Biochemist: The starting design is a 91-residue minibinder against an ImmA/IrrE family metallo-endopeptidase.

The target sequence is: MTISIMGTCYDIHFVKEYPERLKGVGEYADGLFNRCNREIYILKNRDKDFTDEGRKRHMNCVLRHEIIHAYLEESGLSANSNMISAWAQNEEMVDWLAIQSPKIFATFQEVGCLD

The starting binder is: GLEFARDVVRLVAQDPQFSATLFRDEDGNLMLRLSFRNDEDMVSADIYVNMPGRTVDELIDLTLQRLAGFGEAARGVVEAVERLARRYRNQ

How does it sit?

Structural biologist: Its third strand pairs with the target's backbone at D30, G31 and F33. Binder E26 and D27 form salt bridges with target arginines, and the binder's second helix rests against target Y28. All structures and binding effects here are computed, not measured.

Biochemist: Each variant is made from the baseline, the best design so far, and positions refer to the binder. Take D to A at position 27 and D to T at position 41. D27 pairs with target R57, while D41 touches target V25 and hydrogen-bonds to N34. How does affinity change?

Structural biologist: It is predicted to fall. The variant has no reliable placement, so its contacts are unknown, though losing the salt bridge may contribute.

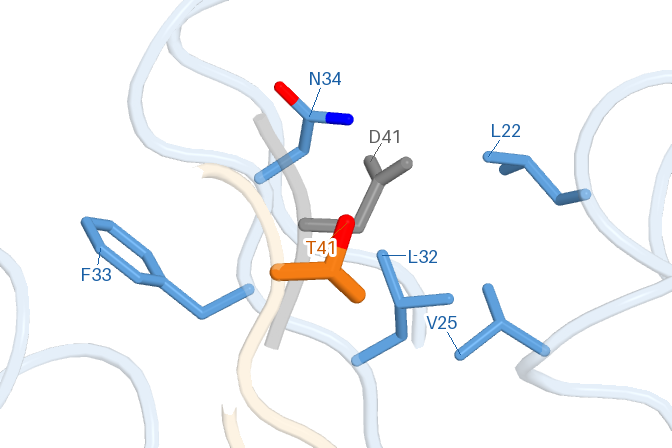
D to T at position 41 near target V25 and N34, with the old side chain gray, the new one orange and target residues blue. Throughout, dashed lines are the polar contacts of just the one model drawn; a bond that most other predictions lack is treated as absent in the text.

Biochemist: E26 lies against target R57 and pairs with R64, beside D27's salt bridge. Briefly, what do E to R at position 26 and D to L at position 27 do?

Structural biologist: They erode predicted binding and leave the pose uncertain. Removing two acids and adding a positive charge plausibly suits the target's arginines poorly.

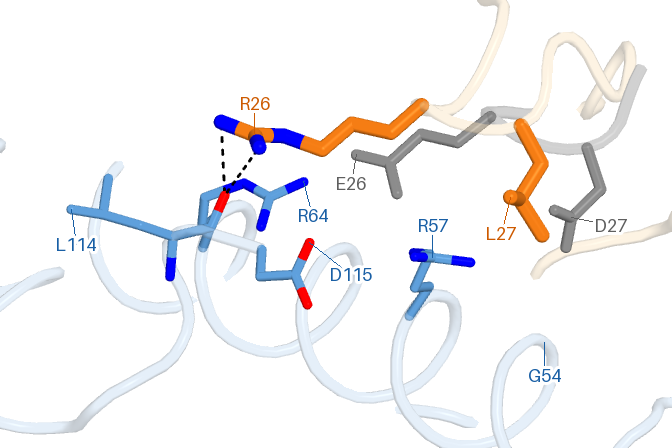
E to R at position 26 and D to L at position 27, near target R57 and R64.

Biochemist: In the second helix, Q65 rests on target Y28, and G69 grazes the target's K23 to Y28 stretch. Would Q to L at position 65 with G to Y at position 69 be preferred over the baseline?

Structural biologist: No, the baseline is expected to bind better. No clear arrangement emerges; there may be little room for a ring where glycine sits.

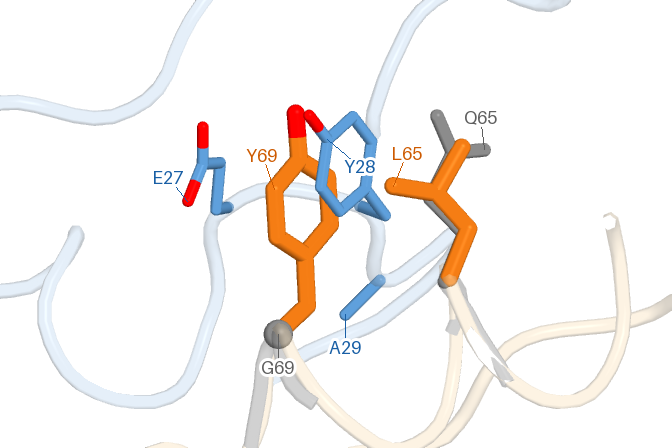
Q to L at position 65 and G to Y at position 69, overlaid on the baseline pose near target Y28.

Biochemist: Now G to Y at position 69 comes with F to L at position 70, where phenylalanine brushes target G24 and V25. Is this variant worse?

Structural biologist: Yes, it is predicted to be worse, again without a dependable pose. The shared tyrosine is a suspect, but neither variant isolates it.

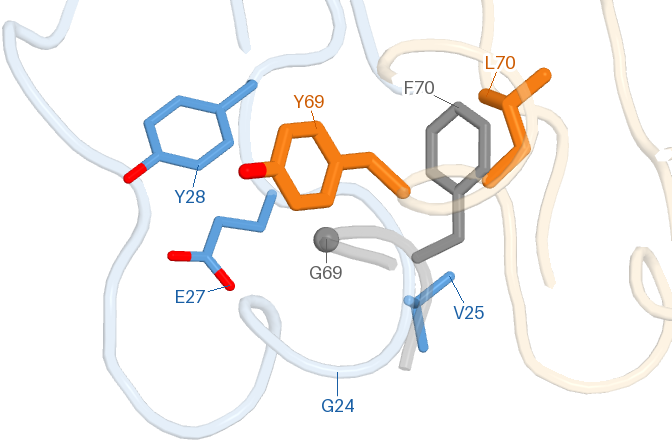
G to Y at position 69 and F to L at position 70, near target G24, V25 and Y28.

Biochemist: Loop residue D39 makes a backbone hydrogen bond with target R35, and third-strand A45 skims target Y28, A29 and D30. How do D to E at position 39 and A to Y at position 45 affect the favorability of binding?

Structural biologist: It goes down in the prediction. The complex is poorly defined, but tyrosine could crowd the paired strands.

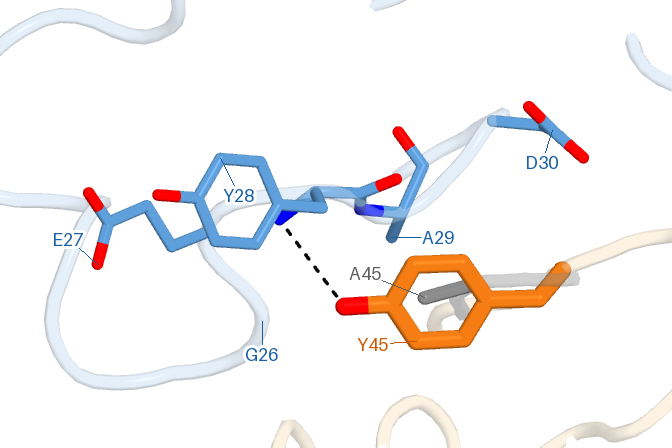
A to Y at position 45, near target Y28, A29 and D30.

Biochemist: D41 meets target V25 and N34, and helix residue R66 leans on target Y28. How do D to A at position 41 and R to K at position 66 change affinity?

Structural biologist: They are expected to leave it about unchanged, so the baseline stays. A41 only grazes target F33 and N34, K66 hydrogen-bonds to target Y28's backbone, and binder M42 loses its packing against target F33. The aspartate's hydrogen bond seems dispensable, unless lysine compensates.

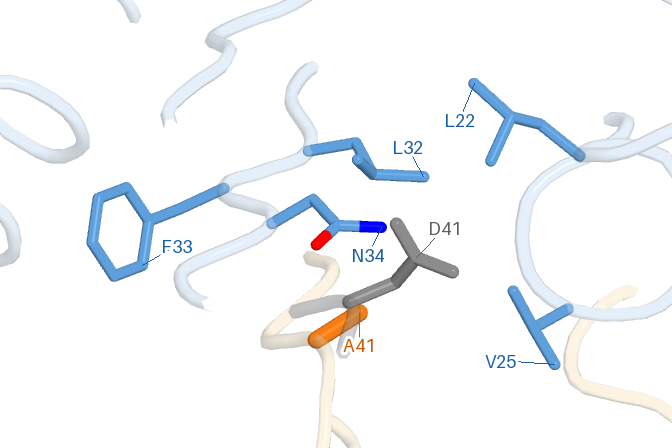
D to A at position 41, near target V25, F33 and N34.

Biochemist: What do D to W at position 27 and A to I at position 45 do? These replace the partner of target R57 and the alanine beside target A29.

Structural biologist: They weaken modelled binding, and no trustworthy pose remains. Lost charge pairing or extra bulk on the strand could each account for it.

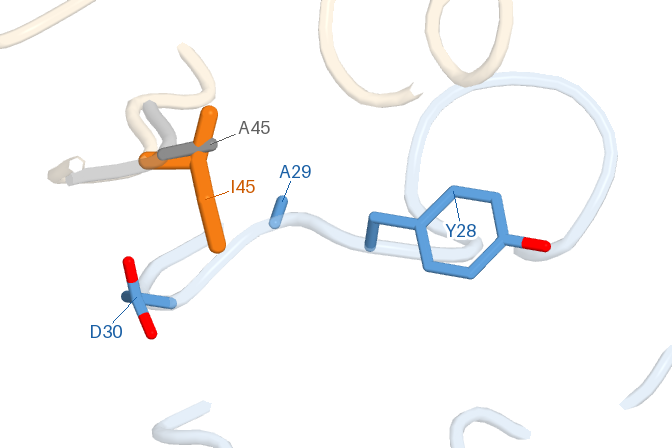
A to I at position 45, overlaid on the baseline pose near target Y28, A29 and D30.

Biochemist: E26 engages target R57 and R64, and Q65 touches target Y28. Would E to G at position 26 with Q to E at position 65 be preferred?

Structural biologist: No, the prediction favors the baseline. The new contacts are unclear, but glycine cannot keep the salt bridge and may loosen the loop.

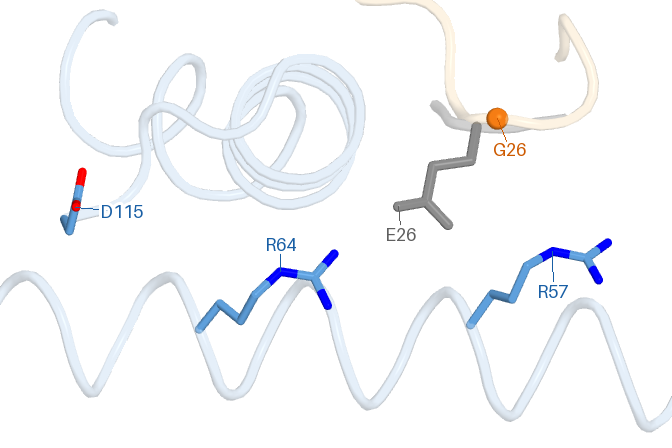
E to G at position 26, near target R57 and R64.

Biochemist: On the third strand, A45 lies by target A29, and Y48 rests against target D49 and F50. Is A to H at position 45 with Y to M at position 48 worse than the baseline?

Structural biologist: Yes, it is computed to be worse, with no settled placement. Tyrosine, isoleucine and histidine at 45 all accompany losses, suggesting limited space, although each comes with another replacement.

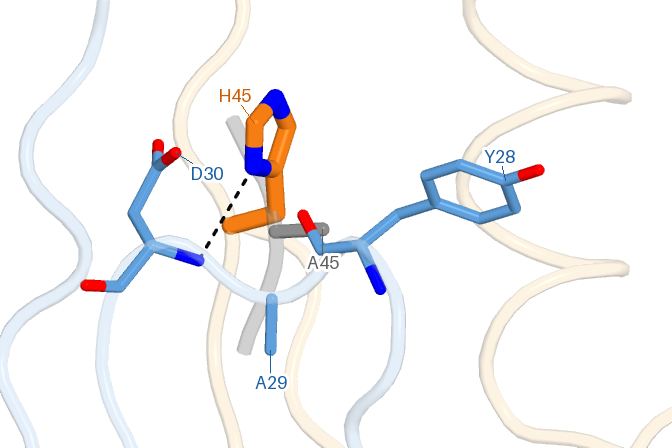
A to H at position 45, near target Y28, A29 and D30.

Biochemist: Y48 contacts target D49 and F50, and M51 in the following loop also touches that aspartate. How do Y to I at position 48 and M to Y at position 51 affect the favorability of binding?

Structural biologist: It is predicted to go up, and this variant becomes the baseline. I48 and Y51 keep the same partners, while binder T21 gains a contact with target E92. Isoleucine's preference for strands may help, but the contacts don't clearly explain the gain or say which replacement earns it.

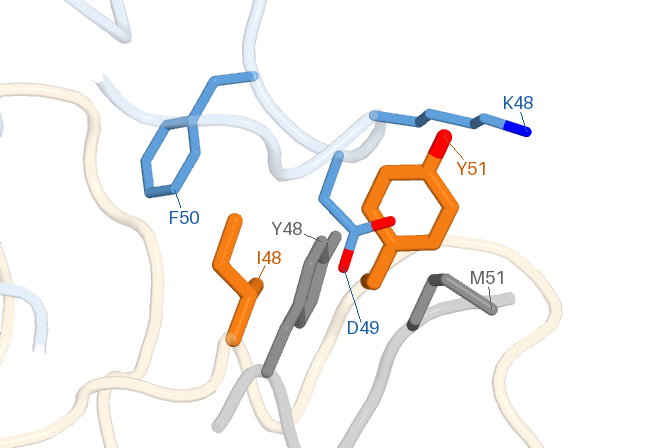
Y to I at position 48 and M to Y at position 51, near target D49 and F50.

Biochemist: Third-strand V43 sits against target L32, and Q65 against target Y28. How do V to L at position 43 and Q to M at position 65 change affinity?

Structural biologist: Predicted affinity drops sharply, and the binder cannot be placed with confidence. The longer leucine may fit the strand junction badly, though methionine could share the blame.

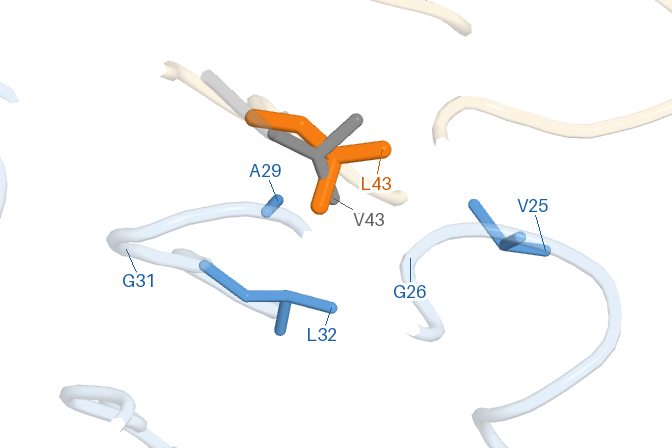
V to L at position 43, near target V25, G31 and L32.

Biochemist: Loop residue E40 bonds backbone to backbone with target R35, while D41 contacts target V25 and N34. What do E to R at position 40 and D to S at position 41 do?

Structural biologist: They erode computed binding. R40 keeps the backbone bond and touches target C36, while S41 only brushes target F33 and N34. Alanine at 41 sheds similar contacts without a net penalty, so positive charge near target R35 may be the problem.

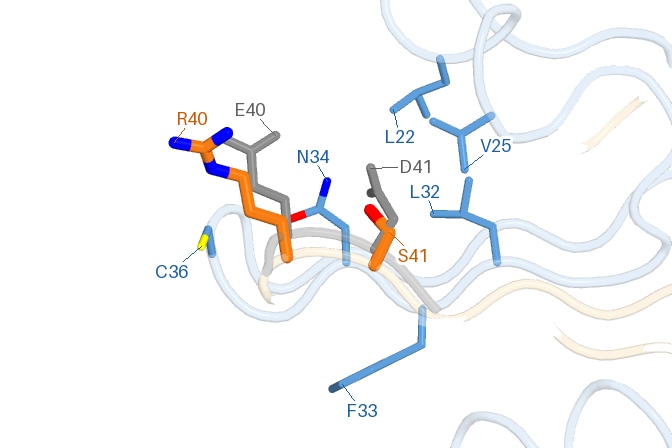
E to R at position 40 and D to S at position 41, near target N34 and C36.

Biochemist: First-strand S19 touches target E91. Second-strand R37 forms a salt bridge with that glutamate and hydrogen-bonds to target Q89. Would S to E at position 19 with R to L at position 37 be preferred?

Structural biologist: No, the baseline is predicted to bind far better. With no credible pose, I can only infer that removing target E91's positive partner and adding an acid beside it is unfavorable.

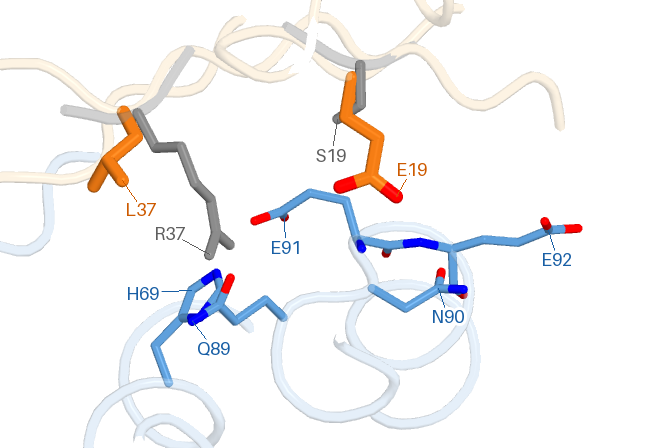
S to E at position 19 and R to L at position 37, overlaid on the baseline pose near target Q89 and E91.

Biochemist: Consider R to Y at position 37 and E to L at position 40. The arginine holds target Q89 and E91, and the glutamate's backbone holds target R35. Is this variant worse?

Structural biologist: Yes, far worse in the prediction, and its position is unresolved. Tyrosine, like leucine, cannot supply arginine's charge, which may explain both losses.

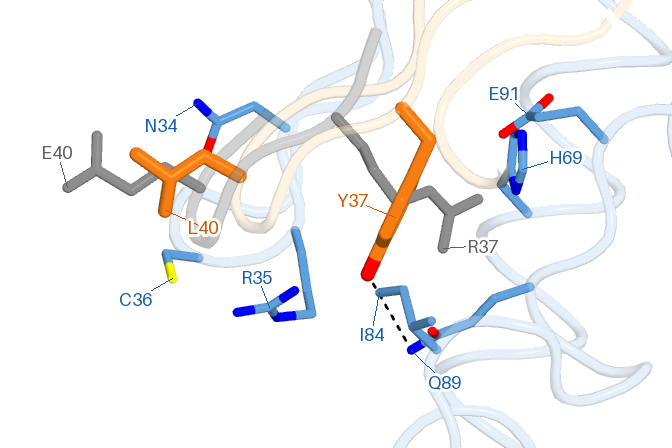
R to Y at position 37 and E to L at position 40, near target R35, Q89 and E91.

Biochemist: Second-strand F36 and third-strand D41 both touch target V25, and D41 bonds to target N34. How do F to L at position 36 and D to R at position 41 affect the favorability of binding?

Structural biologist: It is expected to fall steeply. No convincing complex emerges. Leucine may cover target V25 less well, and arginine may suit that greasy patch poorly.

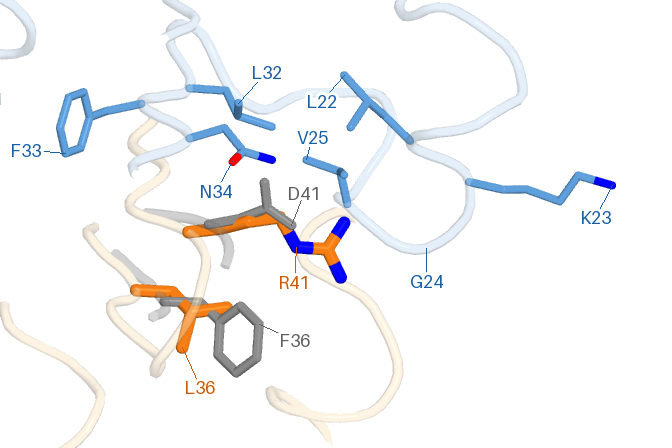
F to L at position 36 and D to R at position 41, near target L22, V25 and L32.

Biochemist: F36 rests on target V25, which F70 just reaches along with target G24. How do F to I at position 36 and F to I at position 70 change affinity?

Structural biologist: They greatly lower predicted affinity, leaving the contacts undefined. The rings may support the binder's own fold as well as the interface, but their roles aren't separated.

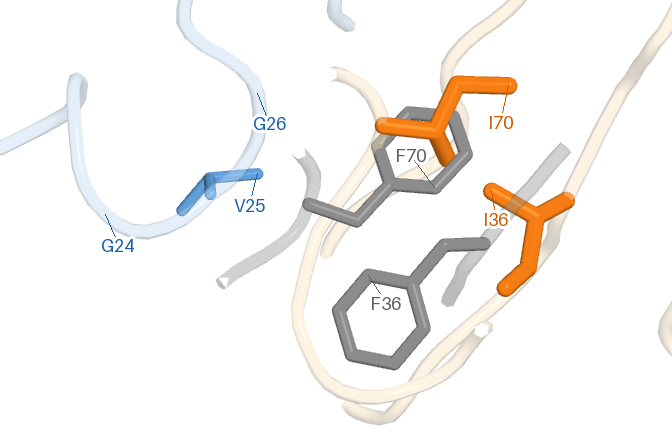
F to I at positions 36 and 70, near target G24, V25 and G26.

Biochemist: Second-strand R33 hydrogen-bonds to target H65 and pairs with D95, while E40 meets target R35's backbone. What do R to A at position 33 and E to G at position 40 do?

Structural biologist: They severely erode modelled binding, with no reliable pose. Alanine cannot make arginine's polar contacts, and glycine may make the loop too flexible.

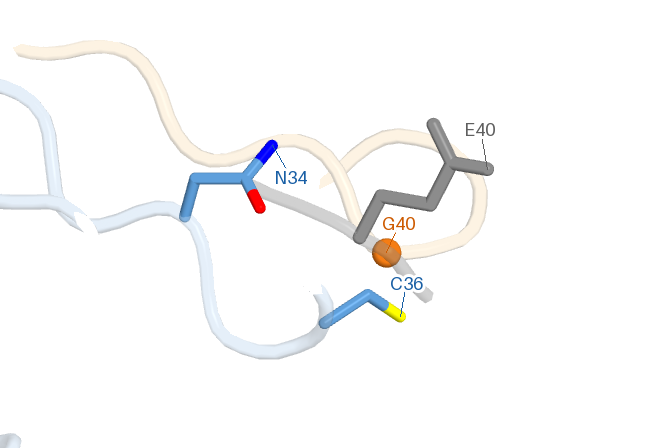
E to G at position 40, overlaid on the baseline pose near target N34 and C36.

Biochemist: D41 contacts target V25 and N34. On the same strand, D46 hydrogen-bonds to target H58 and makes a backbone bond with target D30, whose like charge is close. Would D to F at position 41 with D to Y at position 46 be preferred?

Structural biologist: Yes, it is predicted to bind better and becomes the baseline. F41 nestles against target L22, V25, L32 and N34. Y46 keeps the backbone bond and lies against target D30, H58 and V62. Binder R33 trades its hydrogen bond to target H65 for packing and gains a salt bridge to E91, while binder E40 gains a hydrogen bond to target N34. Covering hydrophobic surface and relieving repulsion could both contribute.

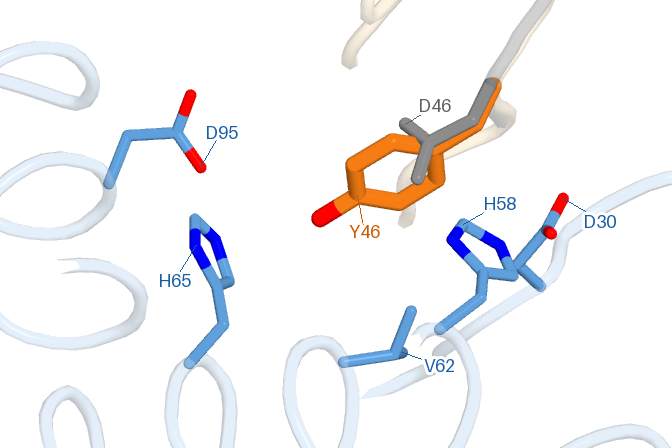
D to Y at position 46, near target D30, H58 and V62.

Biochemist: E40 now contacts target N34, R35 and C36. Third-strand M42 pairs with target F33's backbone and rests against F33 and H69. Is E to Q at position 40 with M to D at position 42 worse than the baseline?

Structural biologist: No, it is computed to be better, and both replacements are kept. Those contacts persist, D42 adds a salt bridge to target R35, and binder N38, Q40 and F41 gain backbone hydrogen bonds with that arginine. Holding it more fully probably outweighs two costs: binder R37 now sits near its like charge and loses a bond to target Q89's backbone.

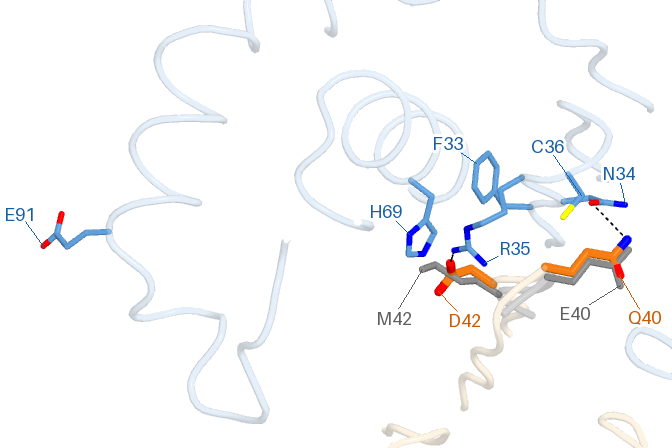
E to Q at position 40 and M to D at position 42, near target F33, R35 and H69.

Biochemist: Which design is best overall?

Structural biologist: That variant, which is predicted to bind far better than the start. It carries Q40, F41, D42, Y46, I48 and Y51.

Its sequence is: GLEFARDVVRLVAQDPQFSATLFRDEDGNLMLRLSFRNDQFDVSAYIIVNYPGRTVDELIDLTLQRLAGFGEAARGVVEAVERLARRYRNQ

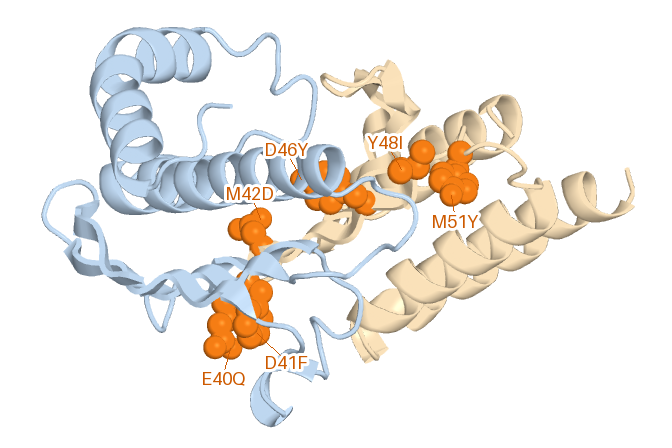
The whole final complex, with the target pale blue, the binder pale orange and side chains that differ from the start as orange spheres.

Biochemist: So what does this target want from a binder?

Structural biologist: The predictions favor a strand paired with the target's backbone through positions 42 and 44. Along it, they favor an aromatic at 41 for target L22, V25 and L32, an acid at 42 for target R35, and tyrosine at 46 for target H58 and V62. Glutamine fits at 40, while isoleucine at 48 and tyrosine at 51 cover the target's D49 and F50 loop.

Around that strand, they favor keeping acids at 26 and 27 for target R64 and R57, arginines at 33 and 37 toward the acidic region around target E91, phenylalanine at 36, valine at 43 and glutamine at 65. They disfavor bulk at 45 or 69 and the loss of those charge pairs. Because every variant combines two replacements, each single-position preference remains an inference.